A phenylalanine on a helix is the lone aromatic residue in the patch considered here, a helical surface of greasy and charged side chains on UPF0058 protein MJ1132 from Methanocaldococcaceae. The binder is a nanobody, numbered sequentially along its chain rather than by an antibody scheme. All structures and binding effects are model predictions, and experiments might show something different.

Target: MHKEQLMKLHQFFVYVVKEIMDDNLENTDNECKKLFKIYEMLDIRPHHIHRLKSEQKAAILLLSACVASYLANNMDNVPKNLAKKLEENAFKHLNSCKKNIIILEENENNGESAEKEE

Starting nanobody: EVQLVESGGGVVQPGGSLRLSCAASGFIFKVNDLYWYRQAAGIERELIASITFDGTTNYVDSVKGRFTISRDNSENTMYLQMNSLRAEDTGLYYCAAGLRRSFSPTPTIDYWGQGTLVTVSS

Here is the predicted structure of the unmutated complex.
């Protein structure tokens, strides 16, 4: 997926999660709220053009985990462990790119940036 | 490379205090839950204190009120303040880190430190 498309999808999930939490705060479970707090603490935003594709994917996966947690607590046919799997996949992307973030920071200091792809 | 490096261990009299530090690198510290484990001779490593990514602390009964766990996300460092030390507190102290699991009763540990020795001698 092209990076600009990932950034747009990321923004879409931000809207979805905020709408869920704004309209249904009392029905939003503690797990969804904790997952969103983790997303906010990572500070990977849709408009951050210097973020890697893997970072954009991880942000999307975390926001998807929020939605999955909400749905599992409000619908009968959503697996309870879906949010857990999505969070795990988000951190697989982040952990694999931690090494690459260091490399990109060095390249940016030298006037270059490297784009990460799967 | 992921590293967790403990320091601050040593020899102390009963009733004394020590402050352990755990310096972390190679992973996203601020979103991990953090743990202190203790291992006495001939015994399995046991969890003694934990602090979640958002600051909630838990302690086993034997250290509650005497030990305080804390974290500094800006320095990627966790601490264990140990007060009113007893001979039974002697052992190797390990820091550990892992991604949170709200629904798991058992900590998920992704990374371990090498340990720092604490000796409480009377």
């Amino acid at each position: 997926m092209h990076k600009e498309q990932l950034m747009k999808l990321h923004q879409f999930f931000v809207y979805v999660v905020k709408e869920i939490m704004d309209d249904n705060l009392e029905n939003t479970d503690n797990e969804c709220k904790k997952l969103f707090k983790i997303y906010e603490m990572l500070d990977i935003r849709p408009h951050h053009i210097h973020r890697l594709k893997s970072e954009q994917k991880a942000a999307i996966l975390l926001l998807s985990a929020c939605v999955a947690s909400y749905l599992a607590n409000n619908m009968d046919n959503v697996p309870k462990n879906l949010a857990k799997k999505l969070e795990e996949n988000a951190f697989k992307h982040l952990n694999s790119c931690k090494k690459n973030i260091i490399i990109l920071e060095e390249n940016e200091n030298n006037g270059e940036s490297a784009e990460k792809e799967e | 490379e992921v590293q967790l490096v403990e320091s601050g261990g040593g020899v102390v009299q009963p009733g004394g205090s020590l402050r352990l530090s755990c310096a972390a690198s190679g992973f996203i510290f601020k979103v991990n839950d953090l743990y202190w484990y203790r291992q006495a001779a001939g015994i399995e490593r046991e969890l003694i204190a934990s602090i979640t990514f958002d600051g909630t602390t838990n302690y086993v009964d034997s250290v509650k009120g005497r030990f305080t766990i804390s974290r500094d996300n800006s320095e990627n460092t966790m601490y264990l303040q140990m007060n009113s030390l007893r001979a039974e507190d002697t052992g190797l102290y390990y820091c550990a880190a892992g991604l949170r699991r709200s629904f798991s009763p058992t900590p998920t540990i992704d990374y371990w430190g090498q340990g720092t020795l604490v000796t409480v001698s009377s």

The first variant, K30S+V31W+F53E, edits CDR1 and CDR2 of the starting nanobody, which has no reliable pose and so no contacts to read. The predicted effect is negative. The variant cannot be placed reliably either, leaving the cause unclear, and the start remains the current lead.

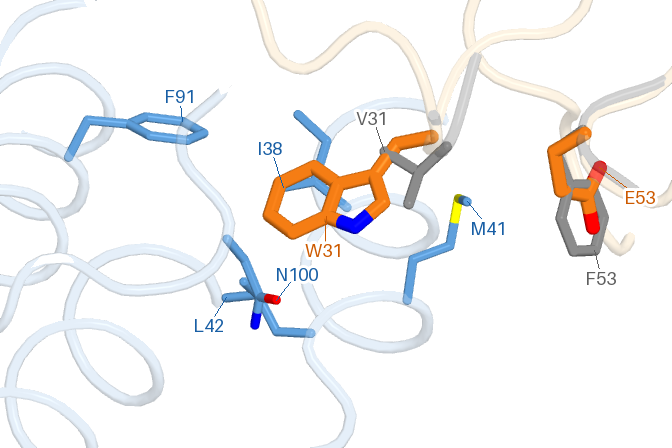
V31W+F53E near target I38, M41 and L42, with the old binder laid onto the new pose, old side chains gray, new ones orange and target residues blue. These views use one predicted model apiece and draw its polar contacts as dashes; some don't hold up in repeat predictions, and the text doesn't count them.

I28Y+F53Y+Y111F makes one edit in each CDR of the same unplaced start. The modelled interface improves greatly, and this becomes the current lead. Binder Y28 lies against target L42, E55 and L94 and hydrogen bonds to E55. Binder Y53 covers target K37, I38 and M41, while binder F111 meets target N95. Tyrosine plausibly suits position 28 by offering a ring to the leucines and a hydroxyl to the carboxylate, but the three edits share the credit.

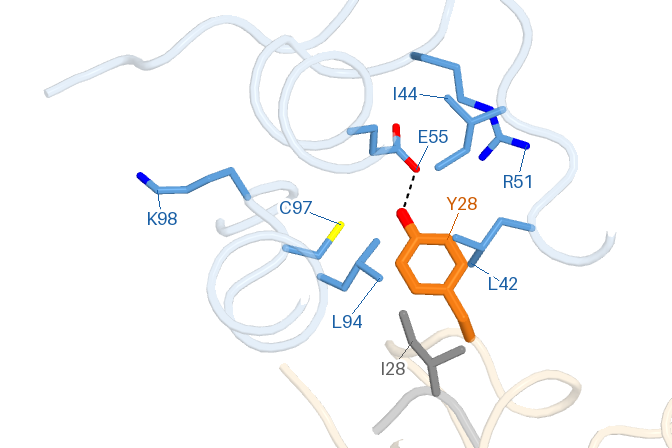
I28Y among target L42, E55, L94 and C97.

F103H changes a CDR3 ring that rests against target E31, L35, A83, K84 and E87. The modelled interface deteriorates. Histidine keeps only target K84, probably because a smaller, more polar ring covers this patch's hydrocarbon surfaces less well.

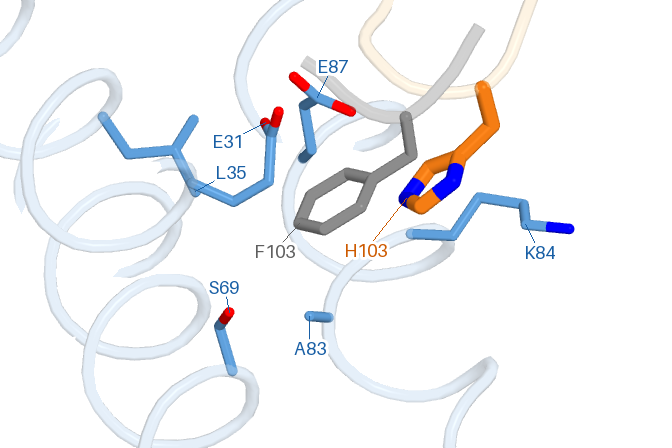
F103H beside target E31, L35, K84 and E87.

F103N puts an amide in place of that ring between target L35 and K84. Here the predicted effect is strongly negative. No dependable pose remains, suggesting with the histidine result that the position needs nonpolar bulk.

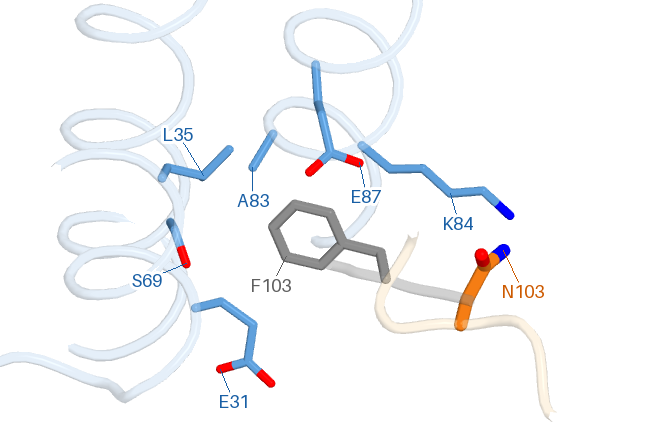
F103N laid onto the earlier pose, near target L35, A83 and K84.

Y28V+D54E+L99H alters the tyrosine bonded to target E55, an aspartate grazing target K37, and a CDR3 leucine against target F91 and L94. The modelled interface deteriorates sharply. The nanobody's placement becomes uncertain, perhaps because two packing sites are disturbed together.

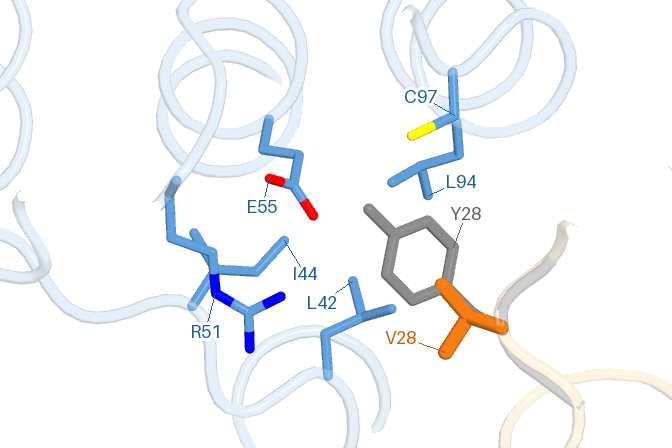
Y28V laid onto the earlier pose, near target L42, E55 and L94.

Y28M+S102D+F111L replaces the same tyrosine, a serine hydrogen bonded to target E87, and the ring on target N95. The predicted effect is strongly negative, with no trustworthy pose. Methionine cannot reproduce the hydroxyl's bond, and aspartate may repel target E87, though neither edit is isolated.

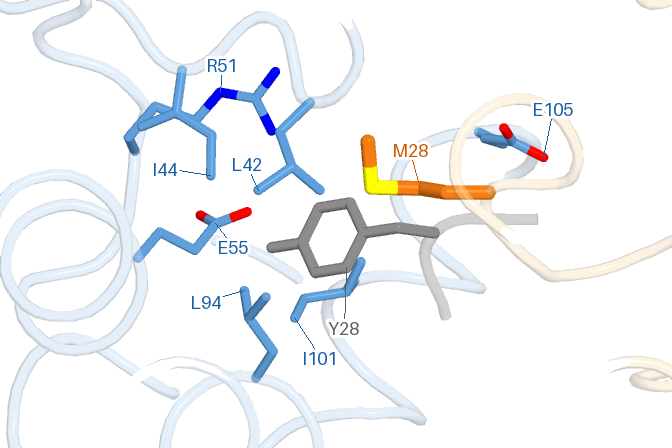
Y28M with target L42, R51, E55 and L94.

V31L adds a carbon to the CDR1 valine nestled among target I38, M41 and L42. The modelled interface deteriorates badly, and the pose is no longer clear. Both residues are hydrophobic, so size or branching is the likely problem.

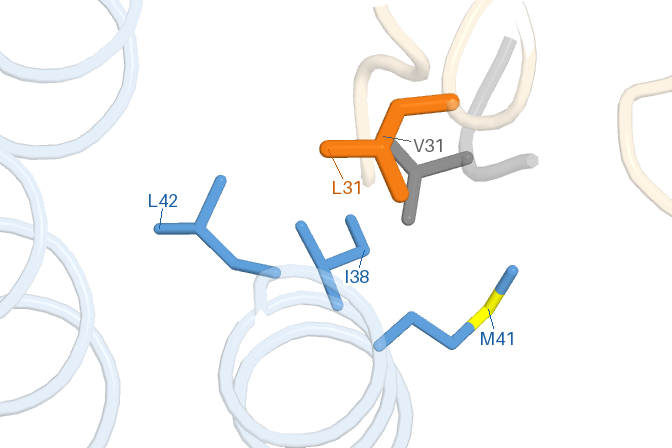
V31L with target I38, M41 and L42.

Y28T shortens the side chain spanning target L42, E55 and L94. On its own, this edit has a large negative predicted effect and leaves the pose unresolved. Threonine has a hydroxyl, but presumably lacks the reach and packing surface of the ring.

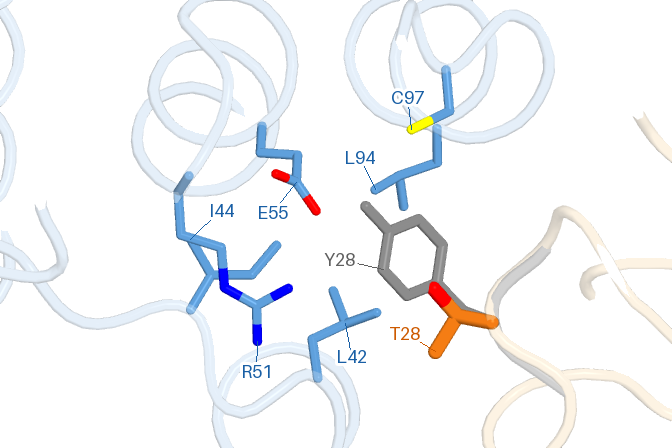
Y28T laid onto the earlier pose, near target L42, E55 and L94.

L99I+R100W+S102D edits the leucine on target F91 and L94, an arginine brushing target E87 and F91, and the serine bonded to E87. The modelled interface deteriorates severely, leaving no settled placement. An acid beside target E87 is again suspect, but altered branching or tryptophan's bulk could also be responsible.

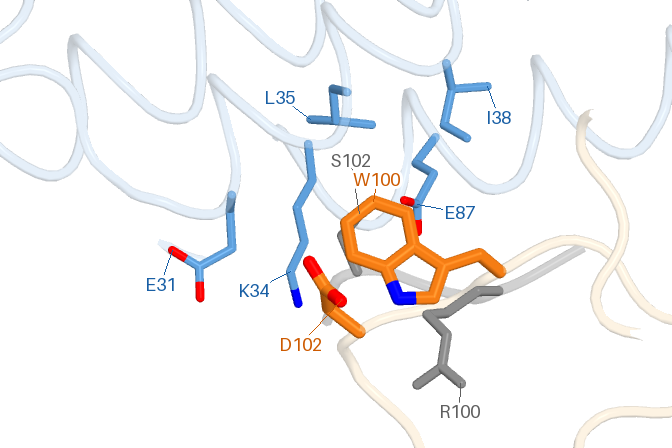
R100W+S102D laid onto the earlier pose, near target K34, I38 and E87.

R101T replaces a CDR3 arginine that leans on target F91. The predicted effect is strongly negative. Without a reliable pose, the contacts offer no explanation, although threonine's branching next to the backbone might constrain the loop.

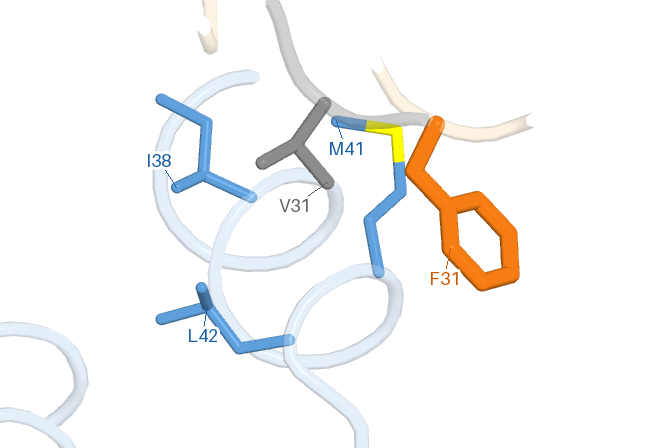
V31F with target I38, M41 and L42.



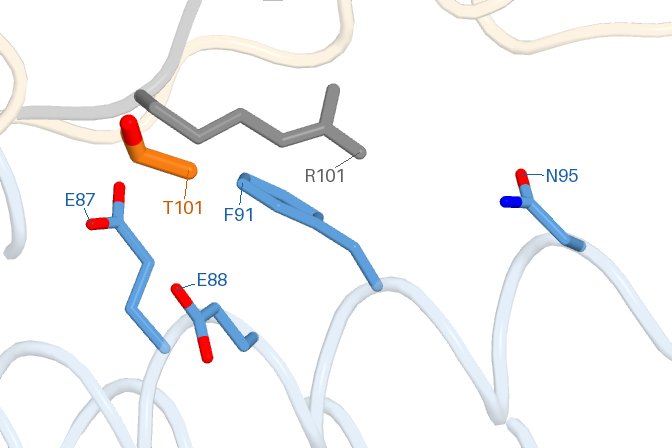
R101T with target E87, E88 and F91.

L99Y puts an aromatic ring where leucine meets target F91 and L94. The modelled interface deteriorates. Tyrosine keeps both partners and adds target N95, and binder R101 gains a salt bridge to target E88, but binder D110 stops packing against N95. The larger ring may displace its neighbours at a cost the added contacts do not repay.

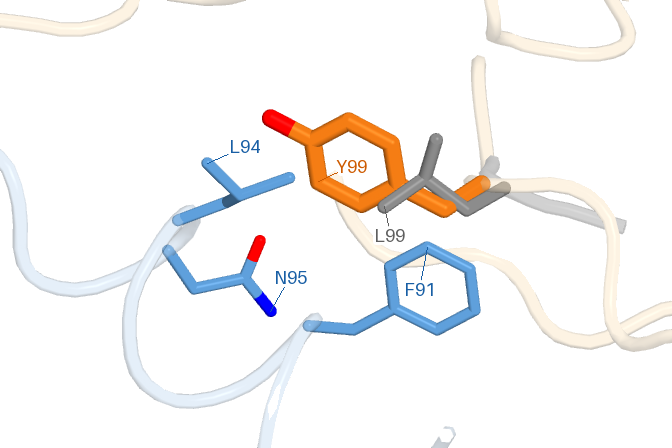
L99Y beside target F91, L94 and N95.

Y28N+R101K+F103D changes the tyrosine at target E55, the arginine on target F91, and the phenylalanine between target E31 and E87. A large negative predicted effect follows, and the pose becomes indefinite. Both rings have resisted replacement individually, and the new aspartate would probably face two acids.

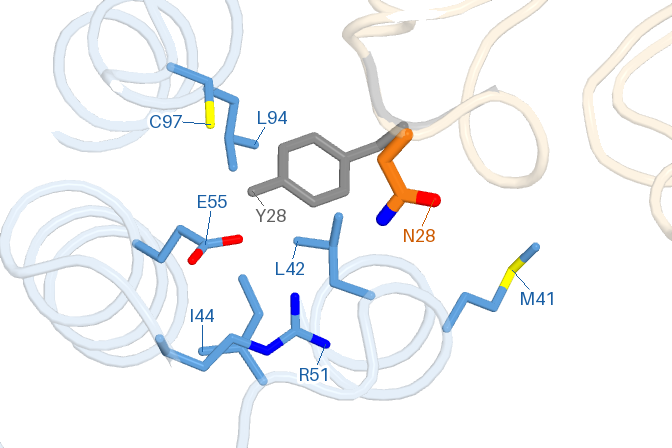
Y28N laid onto the earlier pose, near target L42, E55 and L94.

R101S trims the arginine on target F91 to serine. The predicted effect is positive, and the edit joins I28Y+F53Y+Y111F in the current lead. Binder S101 hydrogen bonds to target E87, while binder S102 gains packing against target K34 and binder F103 against target S69. Threonine also carries a hydroxyl yet fares poorly, so serine's small, unbranched shape may be what lets the loop settle.

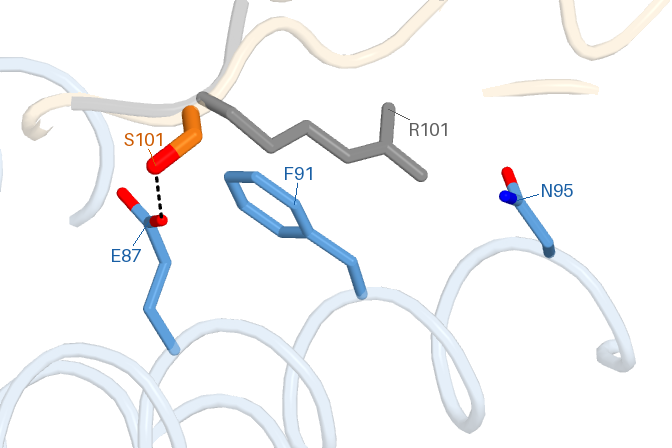
R101S beside target E87, F91 and N95.

R100P+S101G+D110V replaces an arginine near the like charge of target K34, the serine newly bonded to target E87, and an aspartate that now hydrogen bonds to target N95. The modelled interface deteriorates sharply, with no convincing pose. Any relief of repulsion seems outweighed by the lost bonds or by changes in loop geometry.

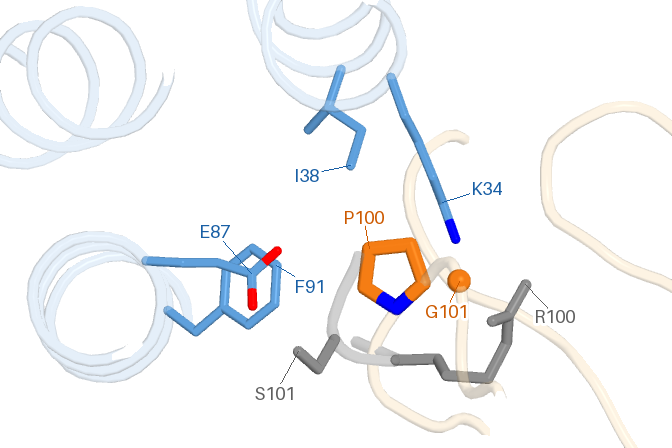
R100P+S101G laid onto the earlier pose, near target K34, E87 and F91.

G26L+L99P+D110E alters a CDR1 glycine skimming target C97, the leucine on target F91 and L94, and the aspartate at target N95. The predicted effect is strongly negative, although a pose survives. Binder L26 finds no steady partner, P99 keeps only target F91, and binder E110 bonds to target N95 without packing against it. Elsewhere, binder Y28 and K30 gain target I44 and L42 respectively, and binder D54 forms a salt bridge with target K37, but binder V31 and F103 lose target M41 and S69. This looks like a broad shift in seating, attributable to no single edit.

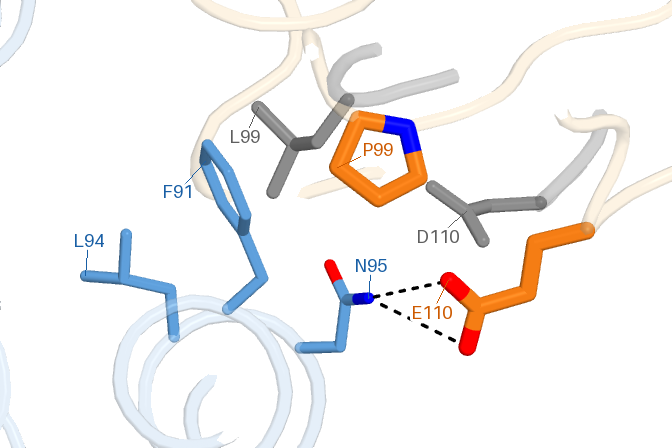
L99P+D110E beside target F91, L94 and N95.

Y28I+Y53F+D110S edits the tyrosine on target L42, E55, L94 and C97, the tyrosine across target K34, K37, I38 and M41, and the aspartate bonded to target N95. The modelled interface deteriorates greatly. Binder I28 reaches only target L42 and binder S110 merely grazes N95, whereas binder F53 keeps all its partners. Binder D54 gains a salt bridge to target K37, and binder S102 loses target K34. The contacts implicate positions 28 and 110 more than 53.

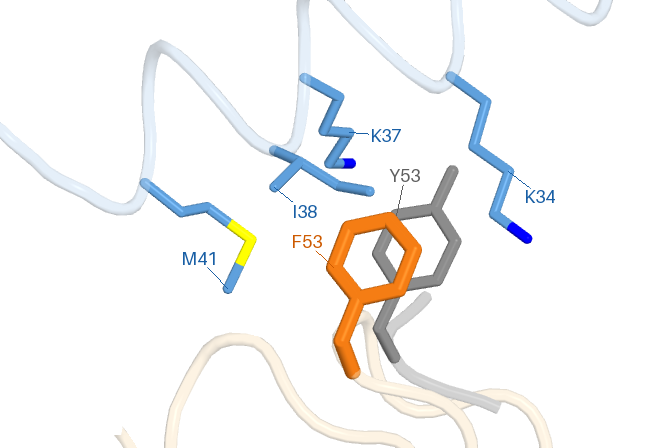
Y53F against target K34, K37, I38 and M41.

The best design overall carries I28Y+F53Y+R101S+Y111F, with a confidently modelled interface that is far better than the start.

Final nanobody: EVQLVESGGGVVQPGGSLRLSCAASGFYFKVNDLYWYRQAAGIERELIASITYDGTTNYVDSVKGRFTISRDNSENTMYLQMNSLRAEDTGLYYCAAGLRSSFSPTPTIDFWGQGTLVTVSS

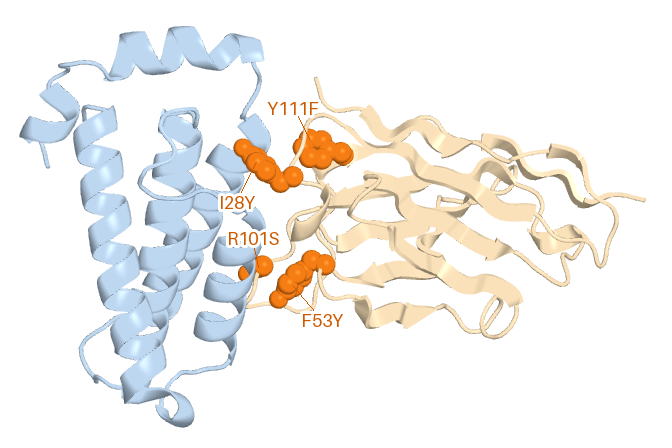
The whole final complex, target pale blue and binder pale orange, with side chains that differ from the start as orange spheres.

The predictions favor a binder with aromatic anchors in CDR1 and CDR3: tyrosine at 28 to cover target L42 and L94 while bonding to E55, and phenylalanine at 103 against target L35, A83 and K84. Another ring at binder position 53 covers target I38 and M41, apparently without needing its hydroxyl for those contacts. Aliphatic residues of closely matched size fill in, with valine at 31 against target I38, M41 and L42, and leucine at 99 against target F91 and L94. Short polar residues supply hydrogen bonds, from serines at 101 and 102 to target E87 and from aspartate at 110 to target N95.

The predictions disfavor shrinking either anchor, enlarging binder V31, and placing tyrosine at 99 or threonine at 101. On the weaker evidence of combined edits, they also argue against acids near target E87 and proline in the contacting stretch of CDR3.